# Editing a minibinder against nitrogen regulatory protein P-II

Target, nitrogen regulatory protein P-II: MKLYNVKLLTITCEILAQENIIEILKKHEITGYTTYEVDGNGARGLRGQGLKTEKNVKVEVIMREEKLQDIVEEISRTLFANYAIVLYVSDVGVLRPEKF

Starting binder: GPPRNVRLRLDVPLRDGRVVTFFLFLNLEAETEEERRAKVERLLALLRAMMVEVGASEETADRVVEEVRRRVLG

This is the structural model for those sequences.
Amino acid sequence: MKLYNVKLLTITCEILAQENIIEILKKHEITGYTTYEVDGNGARGLRGQGLKTEKNVKVEVIMREEKLQDIVEEISRTLFANYAIVLYVSDVGVLRPEKF
Amino acid sequence: GPPRNVRLRLDVPLRDGRVVTFFLFLNLEAETEEERRAKVERLLALLRAMMVEVGASEETADRVVEEVRRRVLG
């Protein structure tokens, strides 16, 4: 069985940034991503608005290394002005690299 | 002082010997110093949680968080 090395980009951001993150991924033709809510420090809601605006989401996306720089740069350029974003890149192996 | 953009690259050693690269992005513009500190602390909480989740020790995560805090607020 042959595994091909690609990159996993893992992003944690405020839930309000989720749609913007997904829009950037779609713009770069990314088709494989997973999103889910995560608990974290700072899960305090504004008075009268509940906790959803303080929740964080994690976005996990697999991509070829050549796409990383443009995507991370666009996230930085367009979203950090309004949102706190932490991300990391790791290596993963996949069986069908052509799908990324 | 005046606000600045935080764009940091951090190499974080994990318990298993791997090193994972983190990128932090935050605009420090705020109406008050209290707001600015709150933005920084929220980013650091996210950073800490992700470091521990990916496999860094809590000691490493705390050390990195303190180092980033000094670089951003100090």
């Amino acid at each position: 069985m042959k595994l091909y090395n690609v990159k996993l980009l893992t992003i944690t951001c405020e839930i309000l940034a989720q749609e913007n993150i997904i829009e950037i991924l779609k713009k770069h033709e990314i088709t494989g991503y997973t999103t889910y809510e995560v608990d974290g420090n700072g899960a305090r809601g504004l008075r009268g608005q509940g906790l959803k605006t303080e929740k964080n989401v994690k976005v996990e996306v697999i991509m070829r290394e050549e796409k990383l720089q443009d995507i991370v740069e666009e996230i930085s350029r367009t979203l950090f002005a309004n949102y706190a974003i932490v991300l990391y890149v790791s290596d993963v192996g996949v069986l069908r690299p052509e799908k990324f | 002082g005046p606000p600045r953009n935080v764009r940091l690259r951090l190499d974080v050693p994990l318990r298993d010997g791997r090193v994972v690269t983190f990128f932090l992005f935050l605009n420090l513009e705020a109406e008050t110093e209290e707001e600015r500190r709150a933005k920084v602390e929220r980013l650091l909480a996210l950073l800490r949680a992700m470091m521990v989740e990916v496999g860094a020790s809590e000691e490493t995560a705390d050390r990195v968080v303190e180092e980033v805090r000094r670089r951003v607020l100090g």

Every structure and outcome here is a computed prediction, not a laboratory measurement.

## Step 1: F23→V

Is the F23→V variant predicted to lose or gain affinity relative to the starting design?

Result: Neither, so the start remains the current lead. On the binder's second strand, valine keeps phenylalanine's backbone hydrogen bond and packing with target L87, suggesting the ring is dispensable. Elsewhere, binder R7 loses its salt bridge to target E73, and binder L46 leaves target V86.

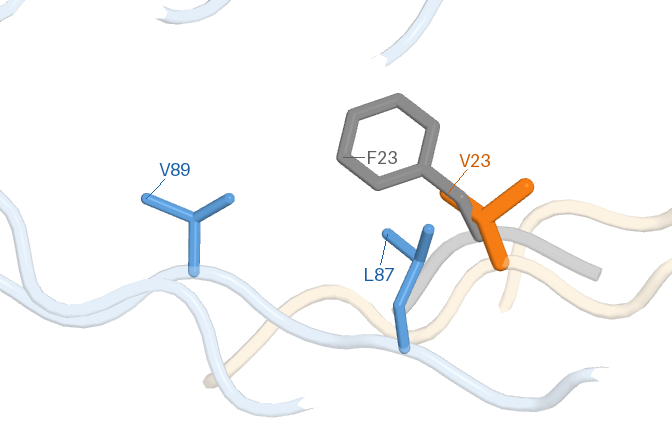
F23→V beside target L87 and V89, with the old side chain gray, the new one orange and target residues blue. Each close-up shows one of several predicted models, with close polar atoms joined by dashes; the description keeps to bonds found in a majority of the models.

## Step 2: F22→L

Would F22→L count as a predicted affinity-maturing edit?

Result: No, it erodes predicted affinity. Binder F22, on the same strand, rests against target V86 and Y88, while the leucine variant cannot be placed reliably. Leucine probably lacks the broad, flat face this patch suits.

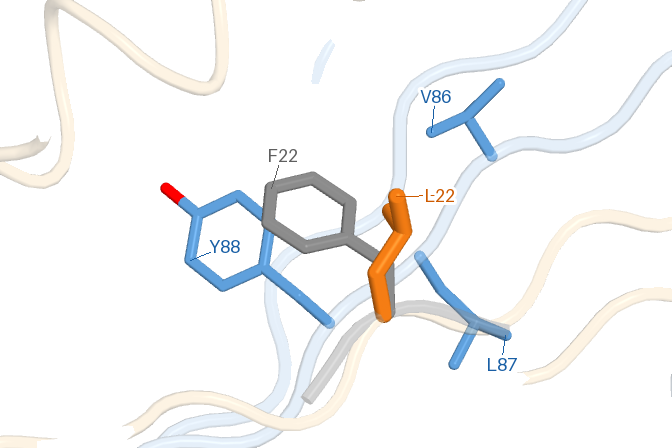
F22→L with target V86, L87 and Y88.

## Step 3: F25→L + L43→A

If you tried F25→L + L43→A, what would you anticipate for modelled binding?

Result: Essentially no change, and neither edit is kept. Strand residue F25 touches target V72, S76, F80 and L87 and forms a backbone hydrogen bond with I85. Leucine keeps that bond and contacts S76, F80 and I85. In the binder's first helix, alanine only grazes target A84 and V86, which L43 covered. Together, these smaller hydrophobic residues seem adequate.

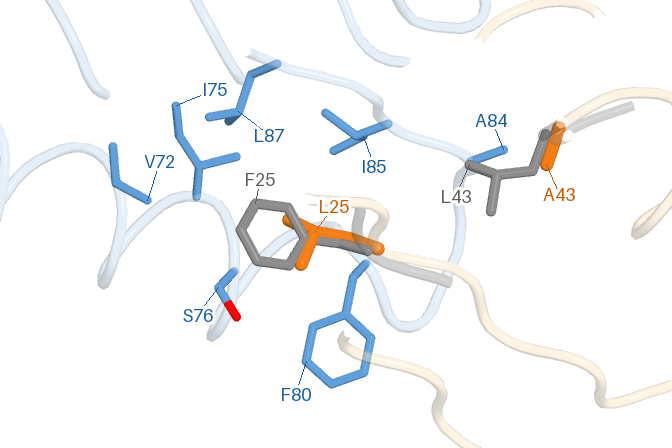
F25→L + L43→A with target V72, S76, F80, A84, I85 and L87.

## Step 4: F22→Y

Does F22→Y raise or lower predicted affinity?

Result: It lowers it sharply. The variant has no dependable placement, although it adds only a hydroxyl to the ring lying against target V86 and Y88. With leucine also disfavored, this site appears to demand both the right shape and a nonpolar tip.

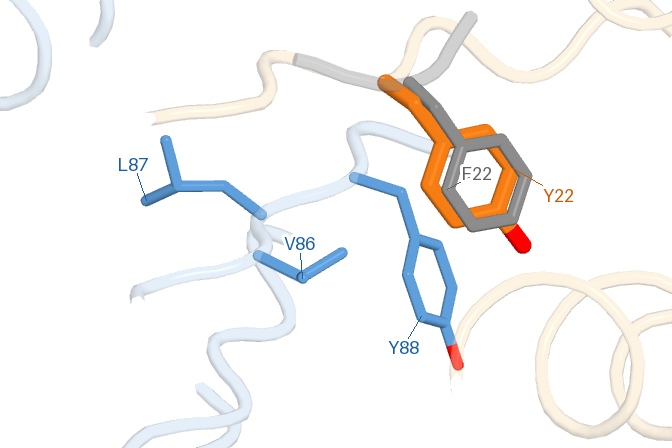
F22→Y with target V86, L87 and Y88.

## Step 5: F23→P

Should we expect F23→P to mature affinity?

Result: No, predicted affinity erodes severely, and the binder's position becomes uncertain. Proline has no backbone NH and distorts strands, so it probably breaks the pairing with target L87 that phenylalanine and valine both support.

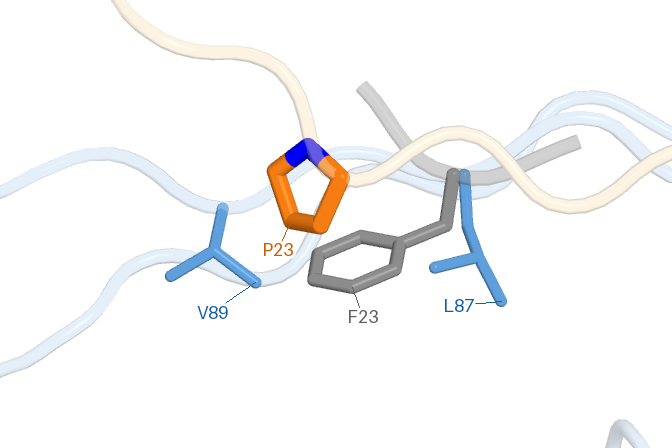
F23→P with target L87 and V89.

## Step 6: F23→Q + L26→Y

What outcome for binding would you anticipate from F23→Q + L26→Y?

Result: A predicted improvement, making this the current lead. Glutamine preserves the backbone bond and packing with target L87. Farther along the strand, L26 only brushed target F80, whereas tyrosine settles against Y83 and A84, though binder L43 loses its A84 contact. The ring's added surface may help, but the edits arrive together and neither can take the credit.

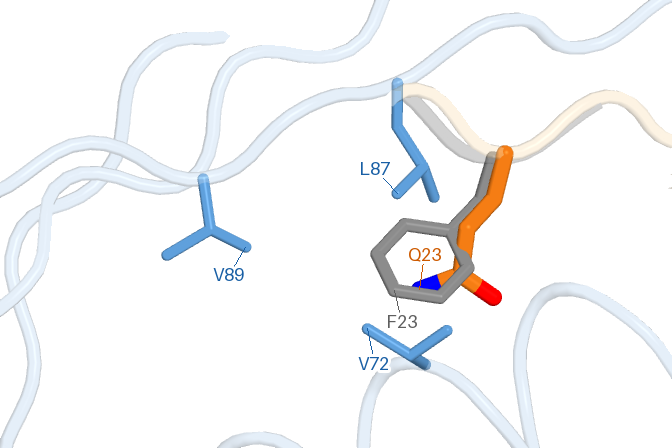
F23→Q with target V72, L87 and V89.

## Step 7: F25→E

Can you tell whether F25→E loses or gains predicted affinity against the current lead?

Result: It loses heavily. Binder F25 sits among target V72, S76, F80, I85 and L87, while the glutamate variant finds no convincing fit. Burying a charge in this mostly hydrophobic pocket is probably costly.

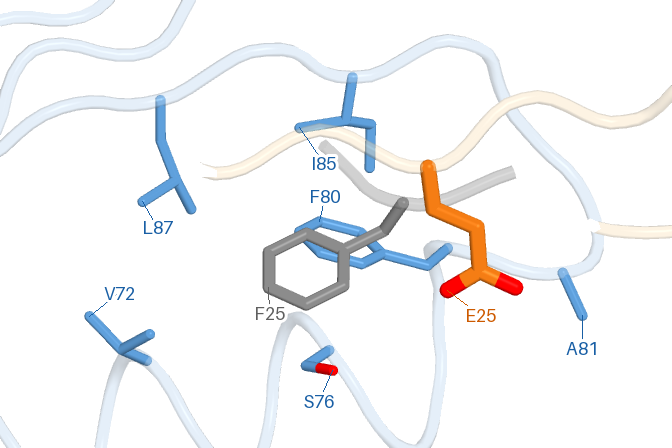
F25→E with target V72, S76, F80, I85 and L87.

## Step 8: L46→K

Would L46→K be expected to mature affinity?

Result: Yes, predicted affinity rises, and this becomes the current lead. From the binder's first helix, leucine touched target N56, A84 and V86. Lysine lies along T12, C13, N56 and V86 and forms salt bridges with E14 and E54. Its hydrocarbon stem seems to preserve packing while its positive tip reaches an acidic patch.

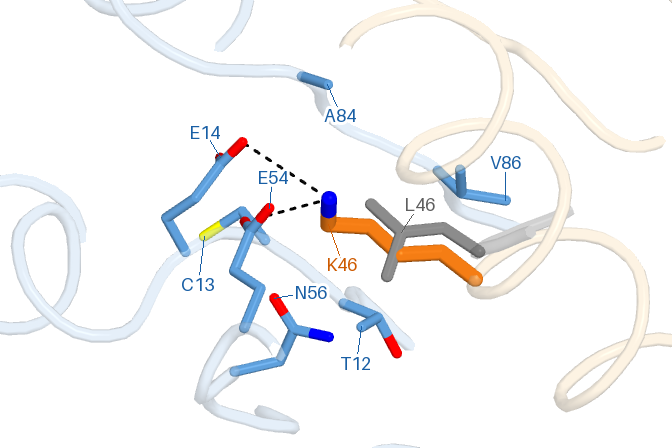
L46→K with target T12, C13, E14, E54, N56 and V86.

## Step 9: L47→Q

If you tried L47→Q, how would you expect binding to respond?

Result: A steep predicted decline, with no trustworthy placement. Binder L47 only skims target V86, so its contacts explain little. A polar residue here may disturb the hydrophobic packing that positions the helix.

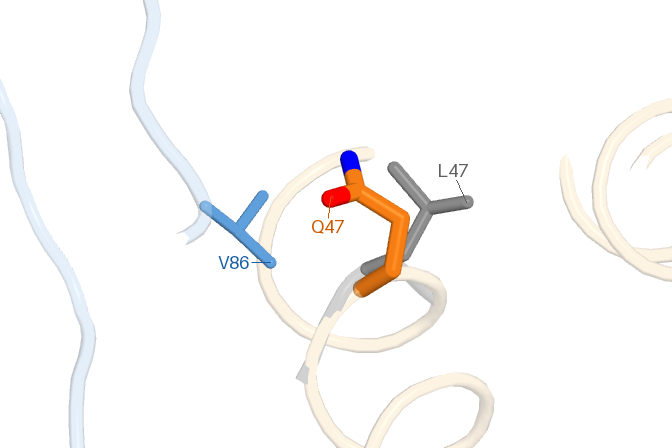
L47→Q, laid onto the earlier design's pose, with target V86.

## Step 10: F25→M + E53→R

Is the F25→M + E53→R variant predicted to lose or gain affinity?

Result: It loses a great deal, and its placement is unresolved. Flexible methionine replaces the ring in the pocket by target V72 and L87. Arginine puts a positive charge where helix residue E53 formed a salt bridge with target K58. Repulsion is plausible, but either edit could be responsible.

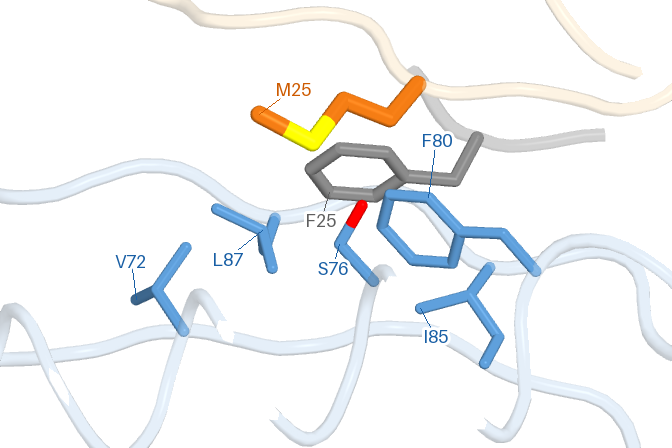
F25→M with target V72, S76, F80, I85 and L87.

## Step 11: N27→P + M51→Q

Does N27→P + M51→Q mature affinity in the prediction?

Result: No, predicted affinity drops sharply. Proline retains strand residue N27's contacts with target F80 and A81 and adds Y83, but loses the hydrogen bond to A81's backbone. Binder K46 also loses its salt bridge to target E14. Helix position 51 makes no lasting target contact either way, yet could affect the fold, so the cause stays open.

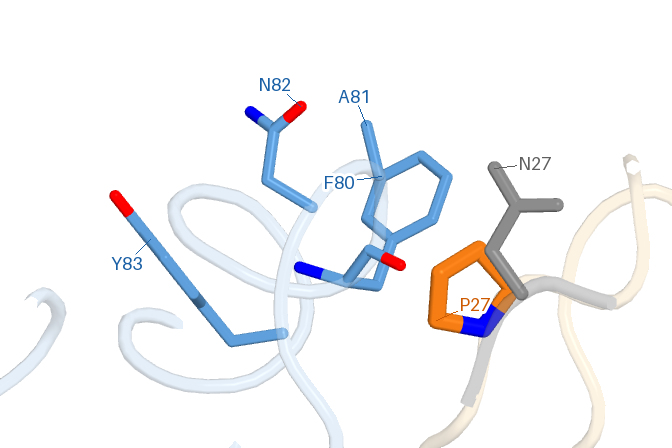
N27→P with target F80, A81, N82 and Y83.

## Step 12: F25→H + M50→Q

What would you anticipate for binding with F25→H + M50→Q?

Result: A large predicted decline, without a credible fit. Binder F25 fills its pocket, and helix residue M50 spans target T10, I11, T12, V86 and Y88. Both edits add polarity to largely nonpolar contacts, a likely cost that cannot be divided between them.

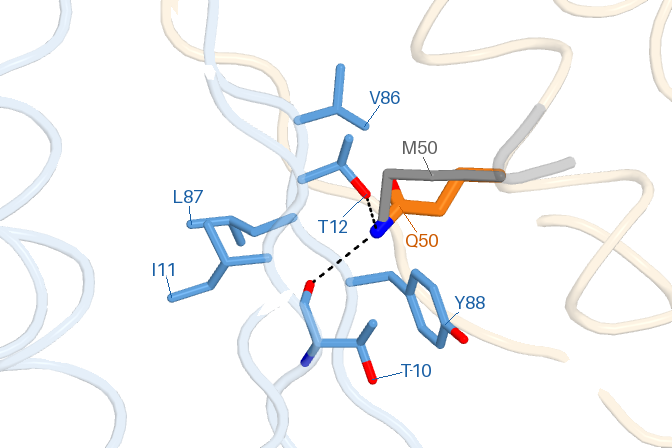
M50→Q with target T10, I11, T12, V86 and Y88.

## Step 13: K46→E

Does K46→E lose or gain modelled affinity relative to the current lead?

Result: It loses substantially. Glutamate gives up the salt bridges with target E14 and E54 and scarcely reaches T12, N56 and V86. Binder R42's salt bridge to target E54 also disappears. With lysine ahead of leucine and glutamate far behind lysine, charge matching is the likely explanation.

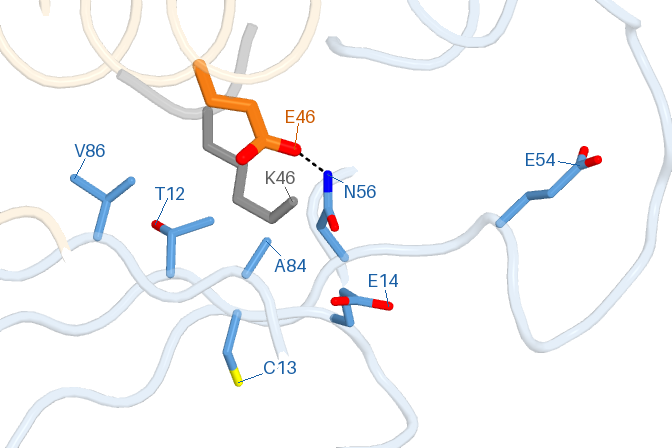
K46→E with target T12, E14, E54, N56 and V86.

## Step 14: F25→S

Would you consider F25→S a predicted affinity-maturing edit?

Result: No, predicted affinity erodes greatly. Serine keeps the backbone bond with target I85, touches F80 and hydrogen-bonds to the backbones of F80 and Y83. However, it abandons the packing with V72, S76, I85 and L87. The new polar bonds apparently cannot pay for a vacated pocket.

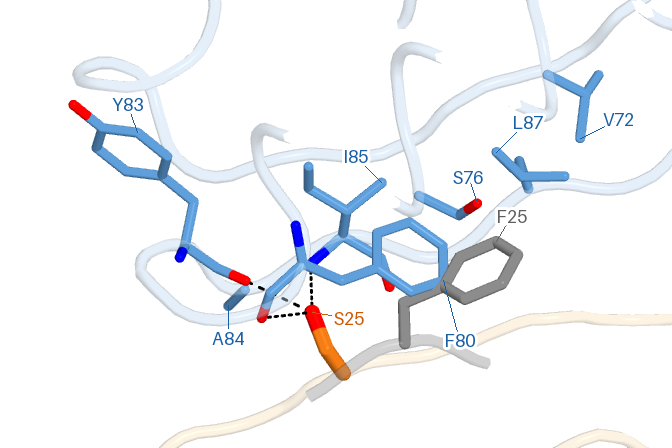
F25→S with target V72, S76, F80, Y83, I85 and L87.

## Step 15: V54→I

If you tried V54→I, what would you expect for binding?

Result: A predicted improvement, and it becomes the current lead. Both residues lean from the binder's first helix onto target Y88, so no new partner explains the gain. Isoleucine's extra carbon may cover the ring more snugly.

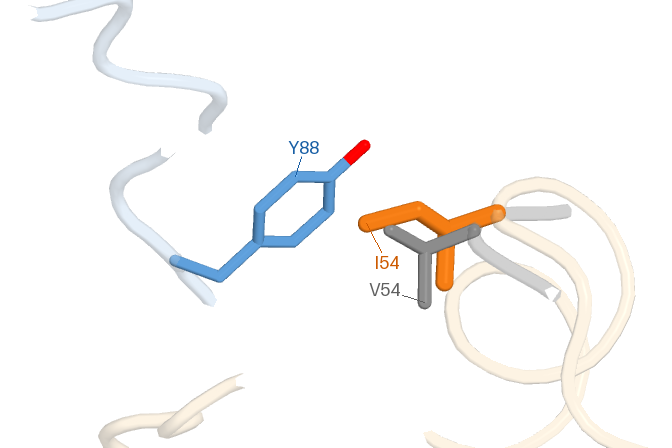
V54→I with target Y88.

## Step 16: T21→Y

Is T21→Y predicted to lose or gain affinity?

Result: It loses affinity in the prediction. On the binder's second strand, threonine and tyrosine alike make only glancing contact with target L87, Y88 and V89, and binder K46 even picks up contact with V86. The contacts do not explain the loss.

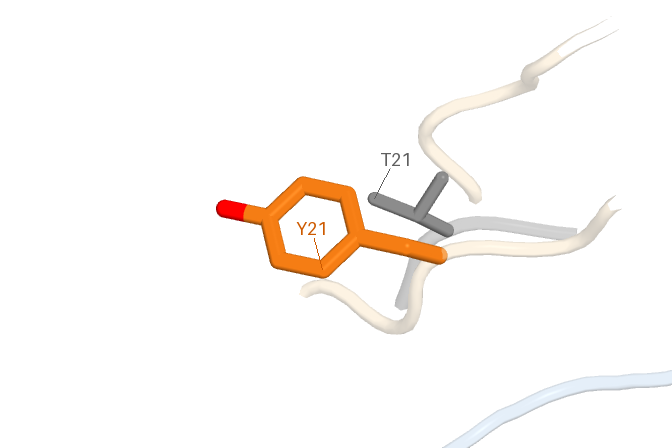
T21→Y, with no target residue close enough to be drawn.

## Step 17: T21→L + A38→T

Should T21→L + A38→T be expected to mature affinity?

Result: No, predicted affinity falls steeply, and no reliable arrangement emerges. Binder T21 hardly meets the target, and helix residue A38 has no consistent contact. Threonine generally suits strands and alanine helices, so the binder's own structure may suffer from either edit.

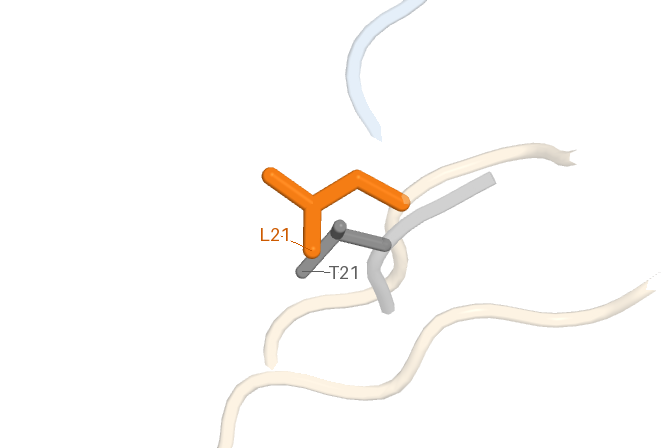
T21→L, with no target residue near enough to be drawn.

## Step 18: R48→E

What would you anticipate for binding from R48→E?

Result: Essentially no predicted change, so the current lead stands. Neither residue at this helix position holds a contact with the target, which probably explains why reversing the charge matters so little.

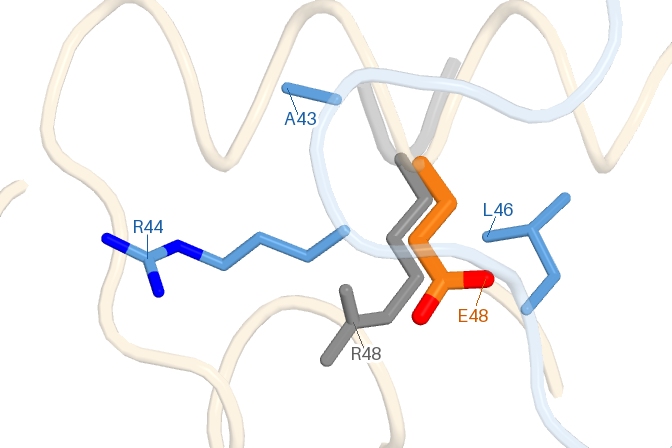
R48→E with target A43, R44 and L46.

## Step 19: L47→F

Does the L47→F variant lose or gain predicted affinity?

Result: Neither, and the edit is not kept. Leucine and phenylalanine both rest on target V86. Given glutamine's poor showing, hydrophobicity seems to matter more here than exact size.

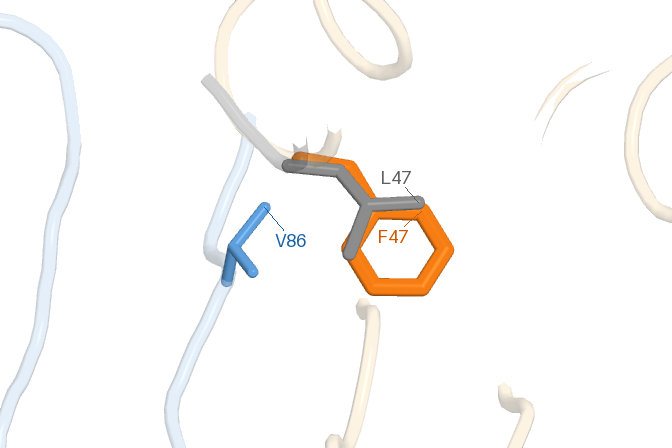
L47→F with target V86.

## The final design

The best design carries F23→Q + L26→Y + L46→K + V54→I. Its modelled interface is confident, and it is predicted to bind far better than the start.

Final binder: GPPRNVRLRLDVPLRDGRVVTFQLFYNLEAETEEERRAKVERLLAKLRAMMVEIGASEETADRVVEEVRRRVLG

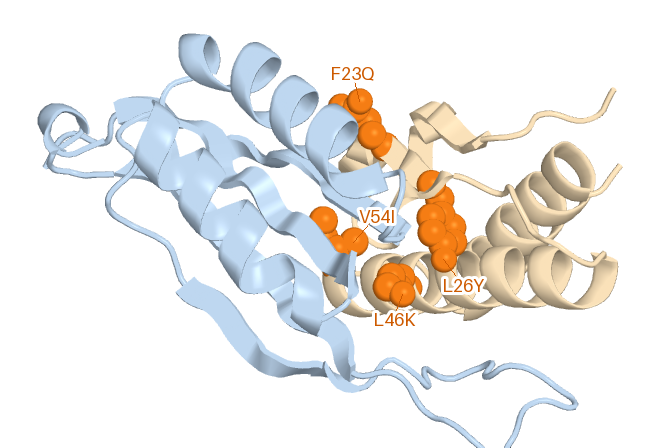
The final complex, with the target pale blue, the binder pale orange and side chains that differ from the start as orange spheres.

## What this target wants

The predictions favor a binder strand paired with the target's through backbone hydrogen bonds, from binder 23 to target L87 and from binder 25 to target I85. Position 23 accepts varied side chains, but not proline. Position 25 wants a sizeable hydrophobic residue, with leucine tolerated in a paired edit and serine or glutamate strongly disfavored. Position 22 prefers phenylalanine to both leucine and tyrosine. The best design also has Y26 against target Y83 and A84, and N27 beside target F80 and A81.

On the binder's helix, the predictions favor lysine at 46 facing target E14 and E54, a hydrophobic residue at 47, and isoleucine at 54 against target Y88. M50 and the salt bridge from E53 to target K58 seem worth keeping, though neither is tested alone.

They advise against polar replacements in the hydrophobic center, a negative charge at binder 46, and bulky replacements for binder T21.